A tryptophan on a strand near the C-terminus was the most distinctive residue of this site on a Brachyspira hydrolase, with neighboring strands, helical residues and the N-terminus making up the rest. The binder was an 80-residue minibinder. All structures and outcomes here were computed by comparing predicted interfaces, and none was measured.

Target: MTDIKLLIFDMDGTLIDSAYLNYYSYSNAFREFNIELDEEYYYKKCFGLHYKTFVSNILDLNKITEDKDALIEKIHIKKEEIYLNNLNLLDIHPFIYETILSNRGKKKLALATTASPNGVYGILKAFKLDEVFDLVLTGADITNKKPHPEIFFKCMDYFNVSNKETIIFEDSEVGLEAAYGTKAWVMKVEKWVK

Starting binder: MSKEIEKKLDELFNKIVRNYLATGGKMPNGFVASLELLFEVIQKLVKKGKVSEDEKEDLKKKFQKVLEKNGIDVDLDDIV

The two are predicted to dock like this:
Amino acid sequence: MTDIKLLIFDMDGTLIDSAYLNYYSYSNAFREFNIELDEEYYYKKCFGLHYKTFVSNILDLNKITEDKDALIEKIHIKKEEIYLNNLNLLDIHPFIYETILSNRGKKKLALATTASPNGVYGILKAFKLDEVFDLVLTGADITNKKPHPEIFFKCMDYFNVSNKETIIFEDSEVGLEAAYGTKAWVMKVEKWVK
Amino acid sequence: MSKEIEKKLDELFNKIVRNYLATGGKMPNGFVASLELLFEVIQKLVKKGKVSEDEKEDLKKKFQKVLEKNGIDVDLDDIV
Repeated sequence: MTDIKLLIFDMDGTLIDSAYLNYYSYSNAFREFNIELDEEYYYKKCFGLHYKTFVSNILDLNKITEDKDALIEKIHIKKEEIYLNNLNLLDIHPFIYETILSNRGKKKLALATTASPNGVYGILKAFKLDEVFDLVLTGADITNKKPHPEIFFKCMDYFNVSNKETIIFEDSEVGLEAAYGTKAWVMKVEKWVK
Repeated sequence: MSKEIEKKLDELFNKIVRNYLATGGKMPNGFVASLELLFEVIQKLVKKGKVSEDEKEDLKKKFQKVLEKNGIDVDLDDIV
């Protein structure tokens, strides 16, 4: 019988819920350019799309056609600044958080996210998790993003543990496809709702 | 124990069971480990005063019945 030695966690949708903070950050970033972003419109038309796509669409709706690529990047940079200054608006999944803390020093703990390093480490510090994970892999650490299983195999390789000794926590379709590709035990995480 | 905490613990337990059944009862190590993780969380809630020892025992009995109803031969007394 194989003992579980490694717990691998995704970040967005698993450890944290960042949907509102993403809206808040874009709304305030757009406002600096005299564009109002409706919350219902954001969730219906923007959520789930790449920022270059939905920011471009919003600029088109506001009849802004010149220097769009540069403006898209300016808005995104401003959004990231606002995001990092307002991490208190994130919700943490209480079961995942407690599972991490309860297993510190008992099992190897890895964070495996496609997010950028600066955002990841800012979030970890905000929740006092910056020294809790034994390994943090970000989008900067991989060649092949989810649904490719690379990031999860890199976690296993780092600790020299097998898929039979590993649990992967994931919430998204592409993340679950990546996790199932390893043949490890997969815990599908549901949102923590009232 | 609050209604919100009880609902969330029930949802976590039922997800663990559904995952196990979806594998066709394969991967018993992952299943048992997931139940251990759940009861570690429950014990933390007991220490914080959010769940009583009696409420923990009631949850264990309820969860045991769900395991039996699904033909899962795991005794939660061996896990806690």

Each variant was built on the best design so far, called the parent sequence, and compared with it. All swaps refer to the binder.

The first variant, p.Leu12Lys in helix 1, lowered predicted affinity. Leucine had rested against the target's Phe95 and Trp192, and with lysine the binder could not be placed reliably. A charge was probably unwelcome between those aromatic rings.

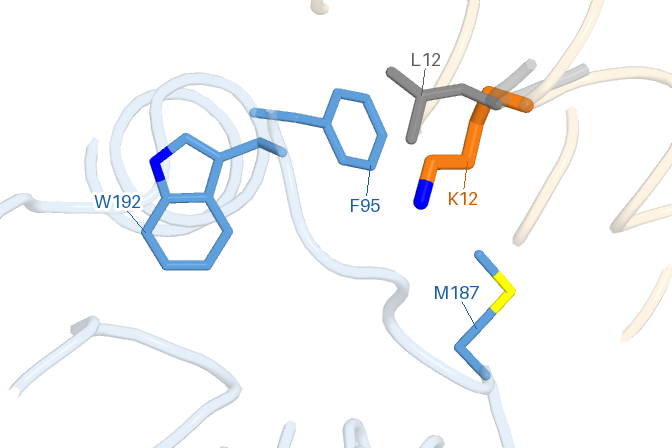
The p.Leu12Lys swap near Phe95, Met187 and Trp192, with the old side chain gray, the new one orange and target residues blue. Each close-up shows one of several predicted models, with close polar atoms joined by dashes; the discussion ignores those that don't recur across predictions.

With p.Asn19Leu, also in helix 1, computed binding went down. Asparagine had touched the target's Trp185, while leucine left the pose uncertain. Although leucine often suits an aromatic neighbor, its branched end may have fitted poorly here.

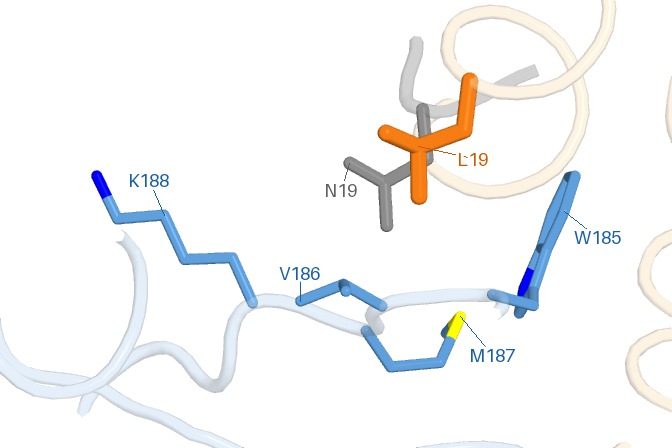
Close-up of p.Asn19Leu with target residues Trp185 through Lys188.

In helix 2, p.Asn29Thr gave a predicted loss. Asparagine had lain against the target's Thr2, and no dependable pose emerged with threonine. The shorter, branched side chain perhaps suited the target's N-terminus less well.

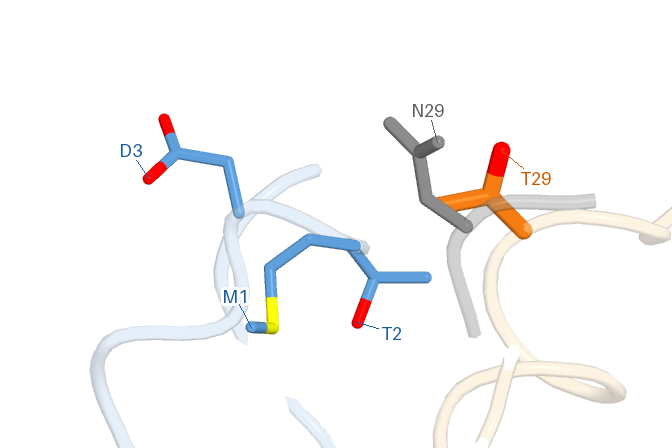
Close-up of p.Asn29Thr with the target's Met1, Thr2 and Asp3.

The helix 1 swap p.Ile16Lys made the modelled interaction far weaker. Isoleucine had made a hydrophobic contact with the target's Met187, and lysine yielded no trustworthy arrangement, plausibly because burying a charge there was costly.

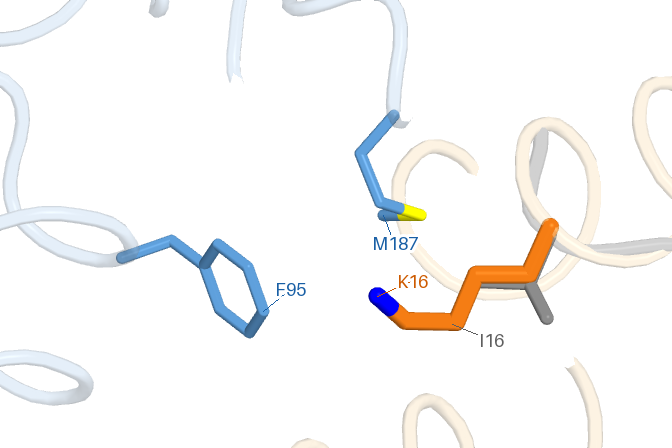
The p.Ile16Lys variant laid onto the earlier pose, near the target's Phe95 and Met187.

Predicted affinity rose with p.Asn19Ala. Like asparagine, alanine contacted the target's Trp185. Together with the leucine result, this suggested a tight space that preferred a small side chain, and alanine also favors helices. This variant became the parent sequence.

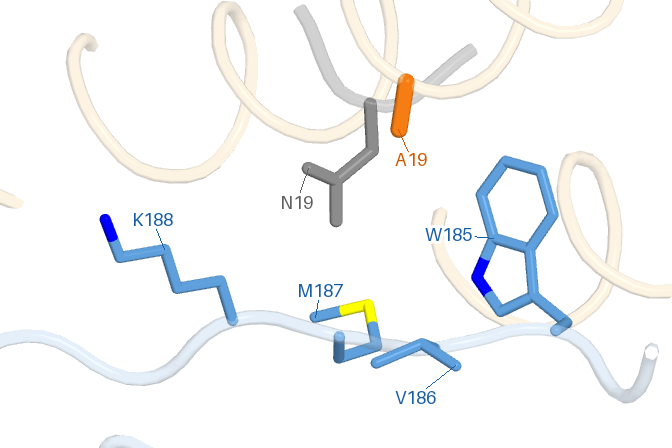
Close-up of p.Asn19Ala with target residues Trp185 through Lys188.

For p.Met27Asn, in the loop between helices 1 and 2, computed binding dropped sharply. Methionine had covered the target's Ala184 and Trp185, and with asparagine the pose became doubtful. This particular parent may have depended on that nonpolar cover.

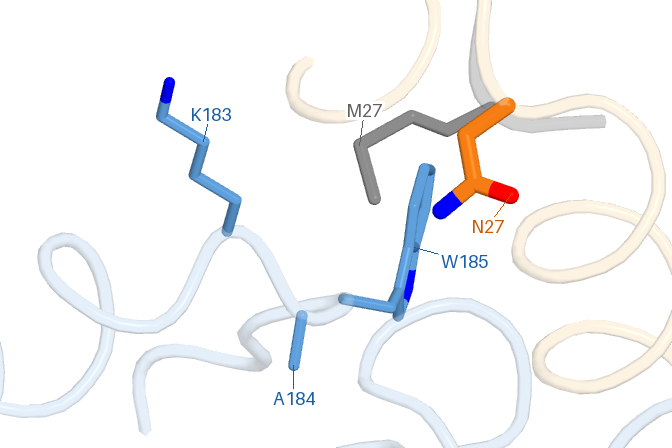
Close-up of p.Met27Asn with the target's Lys183, Ala184 and Trp185.

The swap p.Glu40Gln in helix 2 strengthened the modelled interaction. Glutamine kept glutamate's hydrogen bond to the target's Asn103 and added contact with Ser102. Elsewhere, binder Asn29 gained a hydrogen bond to the backbone of target Lys164. A neutral amide probably offered similar bonding at a lower cost of shedding water. The swap was carried forward.

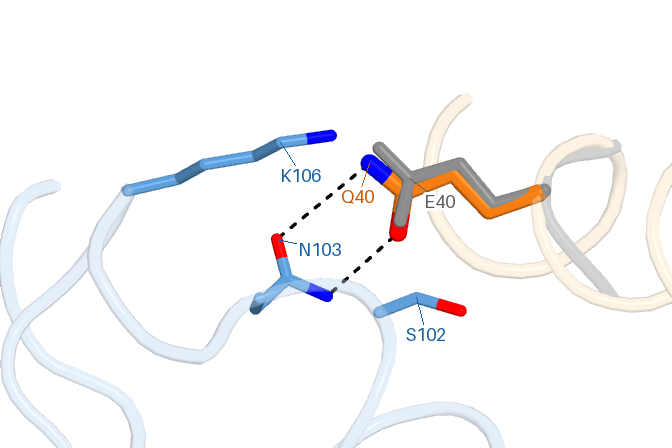
Close-up of p.Glu40Gln with the target's Ser102, Asn103 and Lys106.

Also in helix 2, p.Leu37Phe brought a large predicted loss. Leucine had nestled against the target's Leu7 and Thr99, whereas phenylalanine gave no credible pose. Both are hydrophobic, so the broad, rigid ring was the likely problem.

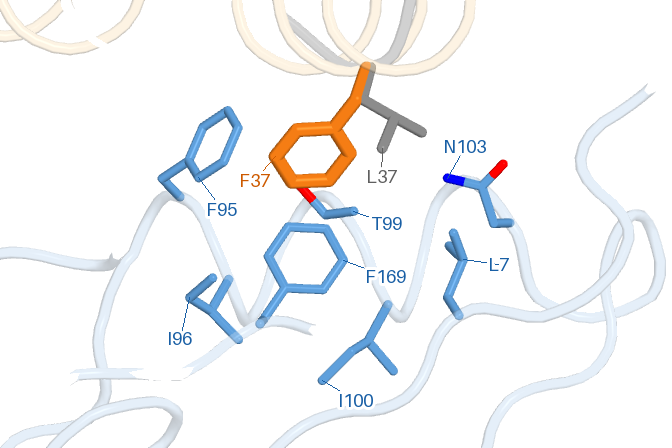
The p.Leu37Phe variant laid onto the earlier pose, near target residues including Leu7, Thr99 and Phe169.

Computed binding was essentially unchanged by p.Glu4Val, early in helix 1. Glutamate had only grazed the target's Val193, and valine made no consistent contact, as might be expected at the fringe of an interface. The parent sequence stayed.

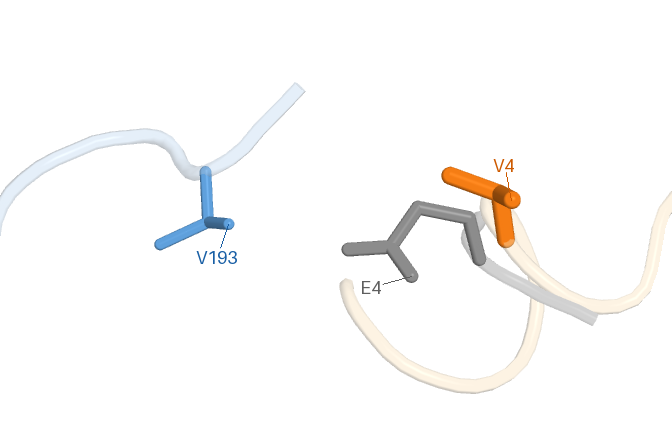
Close-up of p.Glu4Val with the target's Val193.

Combining p.Lys15Met in helix 1 with p.Met27Asn in the loop lowered predicted affinity. Position 15 traded a salt bridge to the target's Glu190 for contacts with Met187 and Val189, while position 27 kept Trp185 but lost Ala184. Binder Arg18 took over the salt bridge, and Gly30 and Val32 gained contacts, but Asn29 lost its hydrogen bonds to the backbone of target Thr2 and Lys164. The loop swap was the likelier cause, given its earlier result, though this variant could not separate the two.

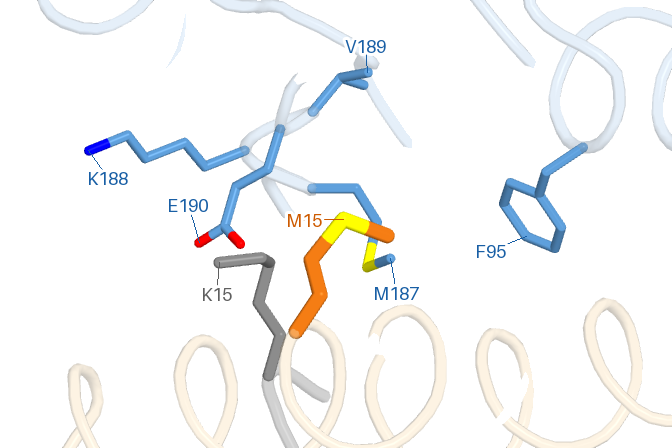
Close-up of p.Lys15Met with target residues including Met187, Val189 and Glu190.

Next, p.Leu12Tyr produced a predicted gain. In this parent, leucine touched only the target's Phe95, while tyrosine reached both Phe95 and Met187. Binder Lys8 and Leu9 also came against Phe95, although Lys15 now sat near the like-charged target Lys188. A large, uncharged ring apparently filled this hydrophobic patch better, and the tyrosine was kept.

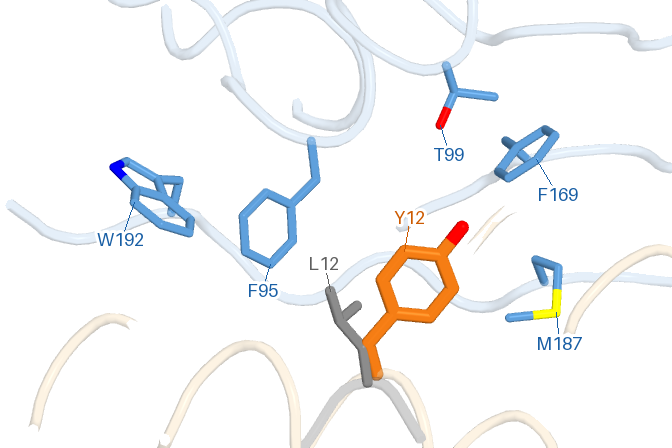
Close-up of p.Leu12Tyr with target residues including Phe95, Thr99 and Met187.

The modelled interaction became far weaker with p.Leu9Glu in helix 1 plus p.Leu37Tyr in helix 2. Leu9 had contacted the target's Phe95, and Leu37 had met Leu7, Thr99 and Phe169. The variant had no reliable placement. Either a charge beside Phe95 or another ring at position 37 could have been responsible.

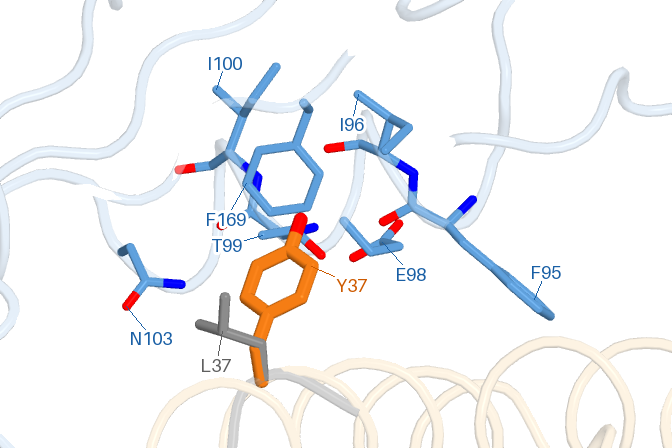
The variant containing p.Leu37Tyr laid onto the earlier pose, near target residues including Phe95, Thr99 and Phe169.

Predicted affinity fell steeply with p.Asn29Tyr. In this parent, asparagine only brushed the target's first four residues, and tyrosine settled against Thr2. Those contacts did not explain so large a loss.

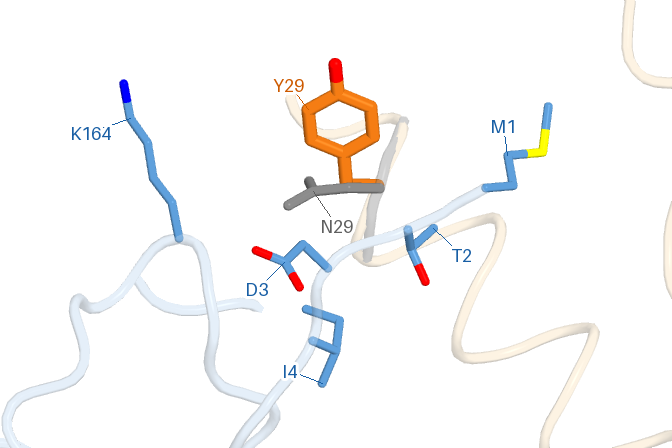
Close-up of p.Asn29Tyr with the target's Met1 through Ile4 and Lys164.

With p.Glu4Lys and p.Lys15Met together, computed binding went up. Lys4 made no lasting contact, where glutamate had skimmed target Val193. Met15 lay along the target's Met187, Lys188 and Val189, removing the like-charge pairing with Lys188, and binder Arg18 replaced the lost salt bridge to Glu190. Binder Tyr12 gained a hydrogen bond to target Thr99, Lys8 exchanged Trp192 for Pro94, and Tyr20 lost contact with Trp185. The contacts pointed toward the methionine, but neither swap was tested alone. Both entered the parent sequence.

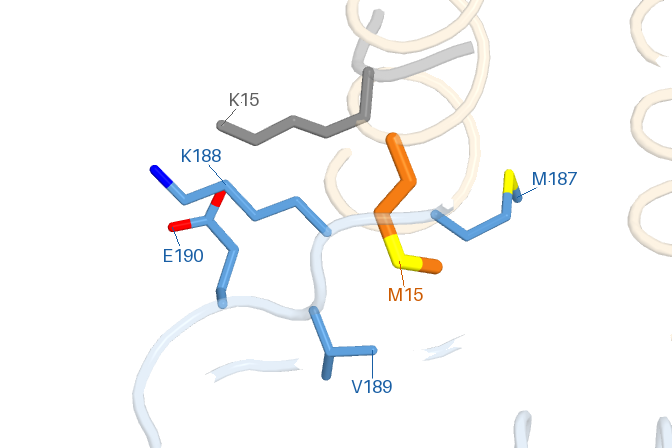
Close-up of p.Lys15Met with target residues Met187 through Glu190.

On this background, p.Met27Asn left predicted affinity about level. Methionine had touched the target's Lys164 and Trp185, and asparagine kept only Trp185. Binder Asn29 lost its hydrogen bond to Lys164, and Val32 lost contact with target Met1. Improvements elsewhere may have made the loop less critical than before. Methionine was retained.

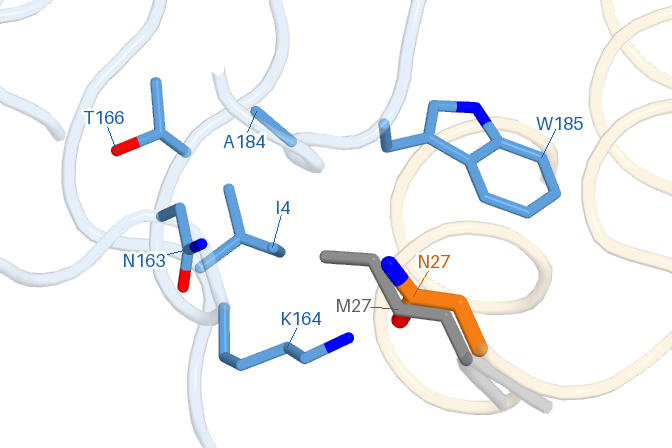
Close-up of p.Met27Asn with target residues including Lys164, Ala184 and Trp185.

The helix 1 swap p.Ala22Lys made little difference to computed binding. Lysine leaned on the target's Tyr180, which alanine had scarcely reached. Binder Arg18 gained contact with target Lys188, while Lys8 lost Pro94. The added contact at the edge seemed to be worth little, and the swap was not kept.

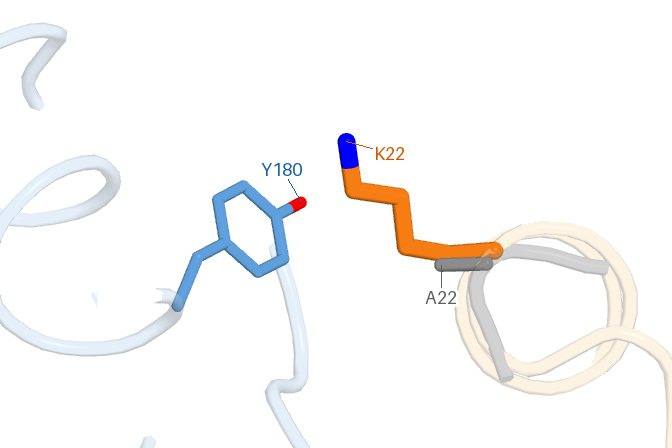
Close-up of p.Ala22Lys with the target's Tyr180.

With p.Leu37Met, the modelled interaction held steady. Methionine met the same target residues as leucine, namely Leu7, Thr99 and Phe169, while binder Arg18 gained contact with target Lys188 and Asn29 with target Ile4. A flexible chain could apparently adapt to this pocket where a ring could not. Leucine stayed.

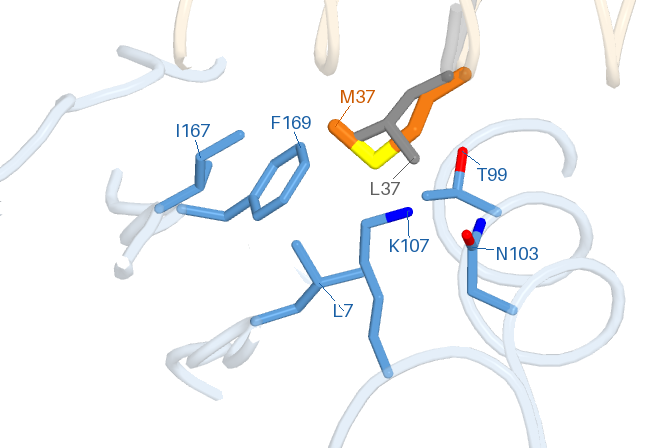
Close-up of p.Leu37Met with target residues including Leu7, Thr99 and Phe169.

The best design overall carried p.Glu4Lys, p.Leu12Tyr, p.Lys15Met, p.Asn19Ala and p.Glu40Gln. Its interface was confidently modelled, and its predicted binding was far stronger than that of the start.

Final binder: MSKKIEKKLDEYFNMIVRAYLATGGKMPNGFVASLELLFQVIQKLVKKGKVSEDEKEDLKKKFQKVLEKNGIDVDLDDIV

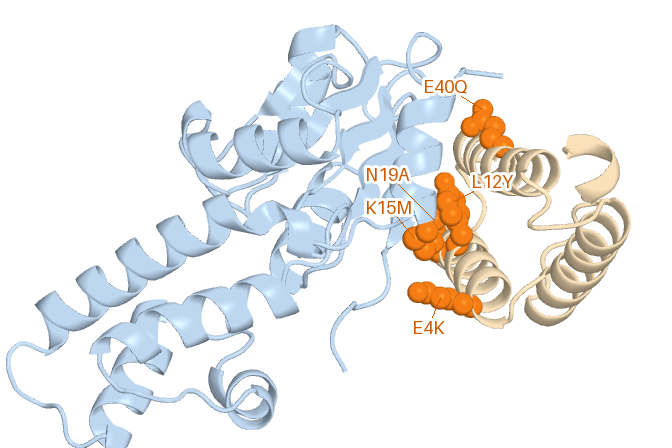
The final complex, with the target pale blue, the binder pale orange and side chains that differ from the start shown as orange spheres.

The predictions favored a hydrophobic center on the target's Phe95 and Met187, covered by binder Leu9, Tyr12, Met15, Ile16, Val41 and Leu45, with the tyrosine also hydrogen bonding to target Thr99. Against target Trp185 they preferred a small alanine at binder position 19, flanked by Phe31 and Met27, though the methionine mattered less in the final design. The pocket at target Leu7, Thr99 and Phe169 suited leucine or methionine at binder position 37.

Around the rim, the favored design used polar side chains: binder Gln40 for target Asn103, Arg18 for Glu190, and Asn29 for the backbone of Thr2 and Lys164. The swaps tried at binder positions 4 and 22 alone changed little. The predictions argued against lysine at positions 12 and 16, leucine at 19, threonine or tyrosine at 29, and an aromatic ring at 37.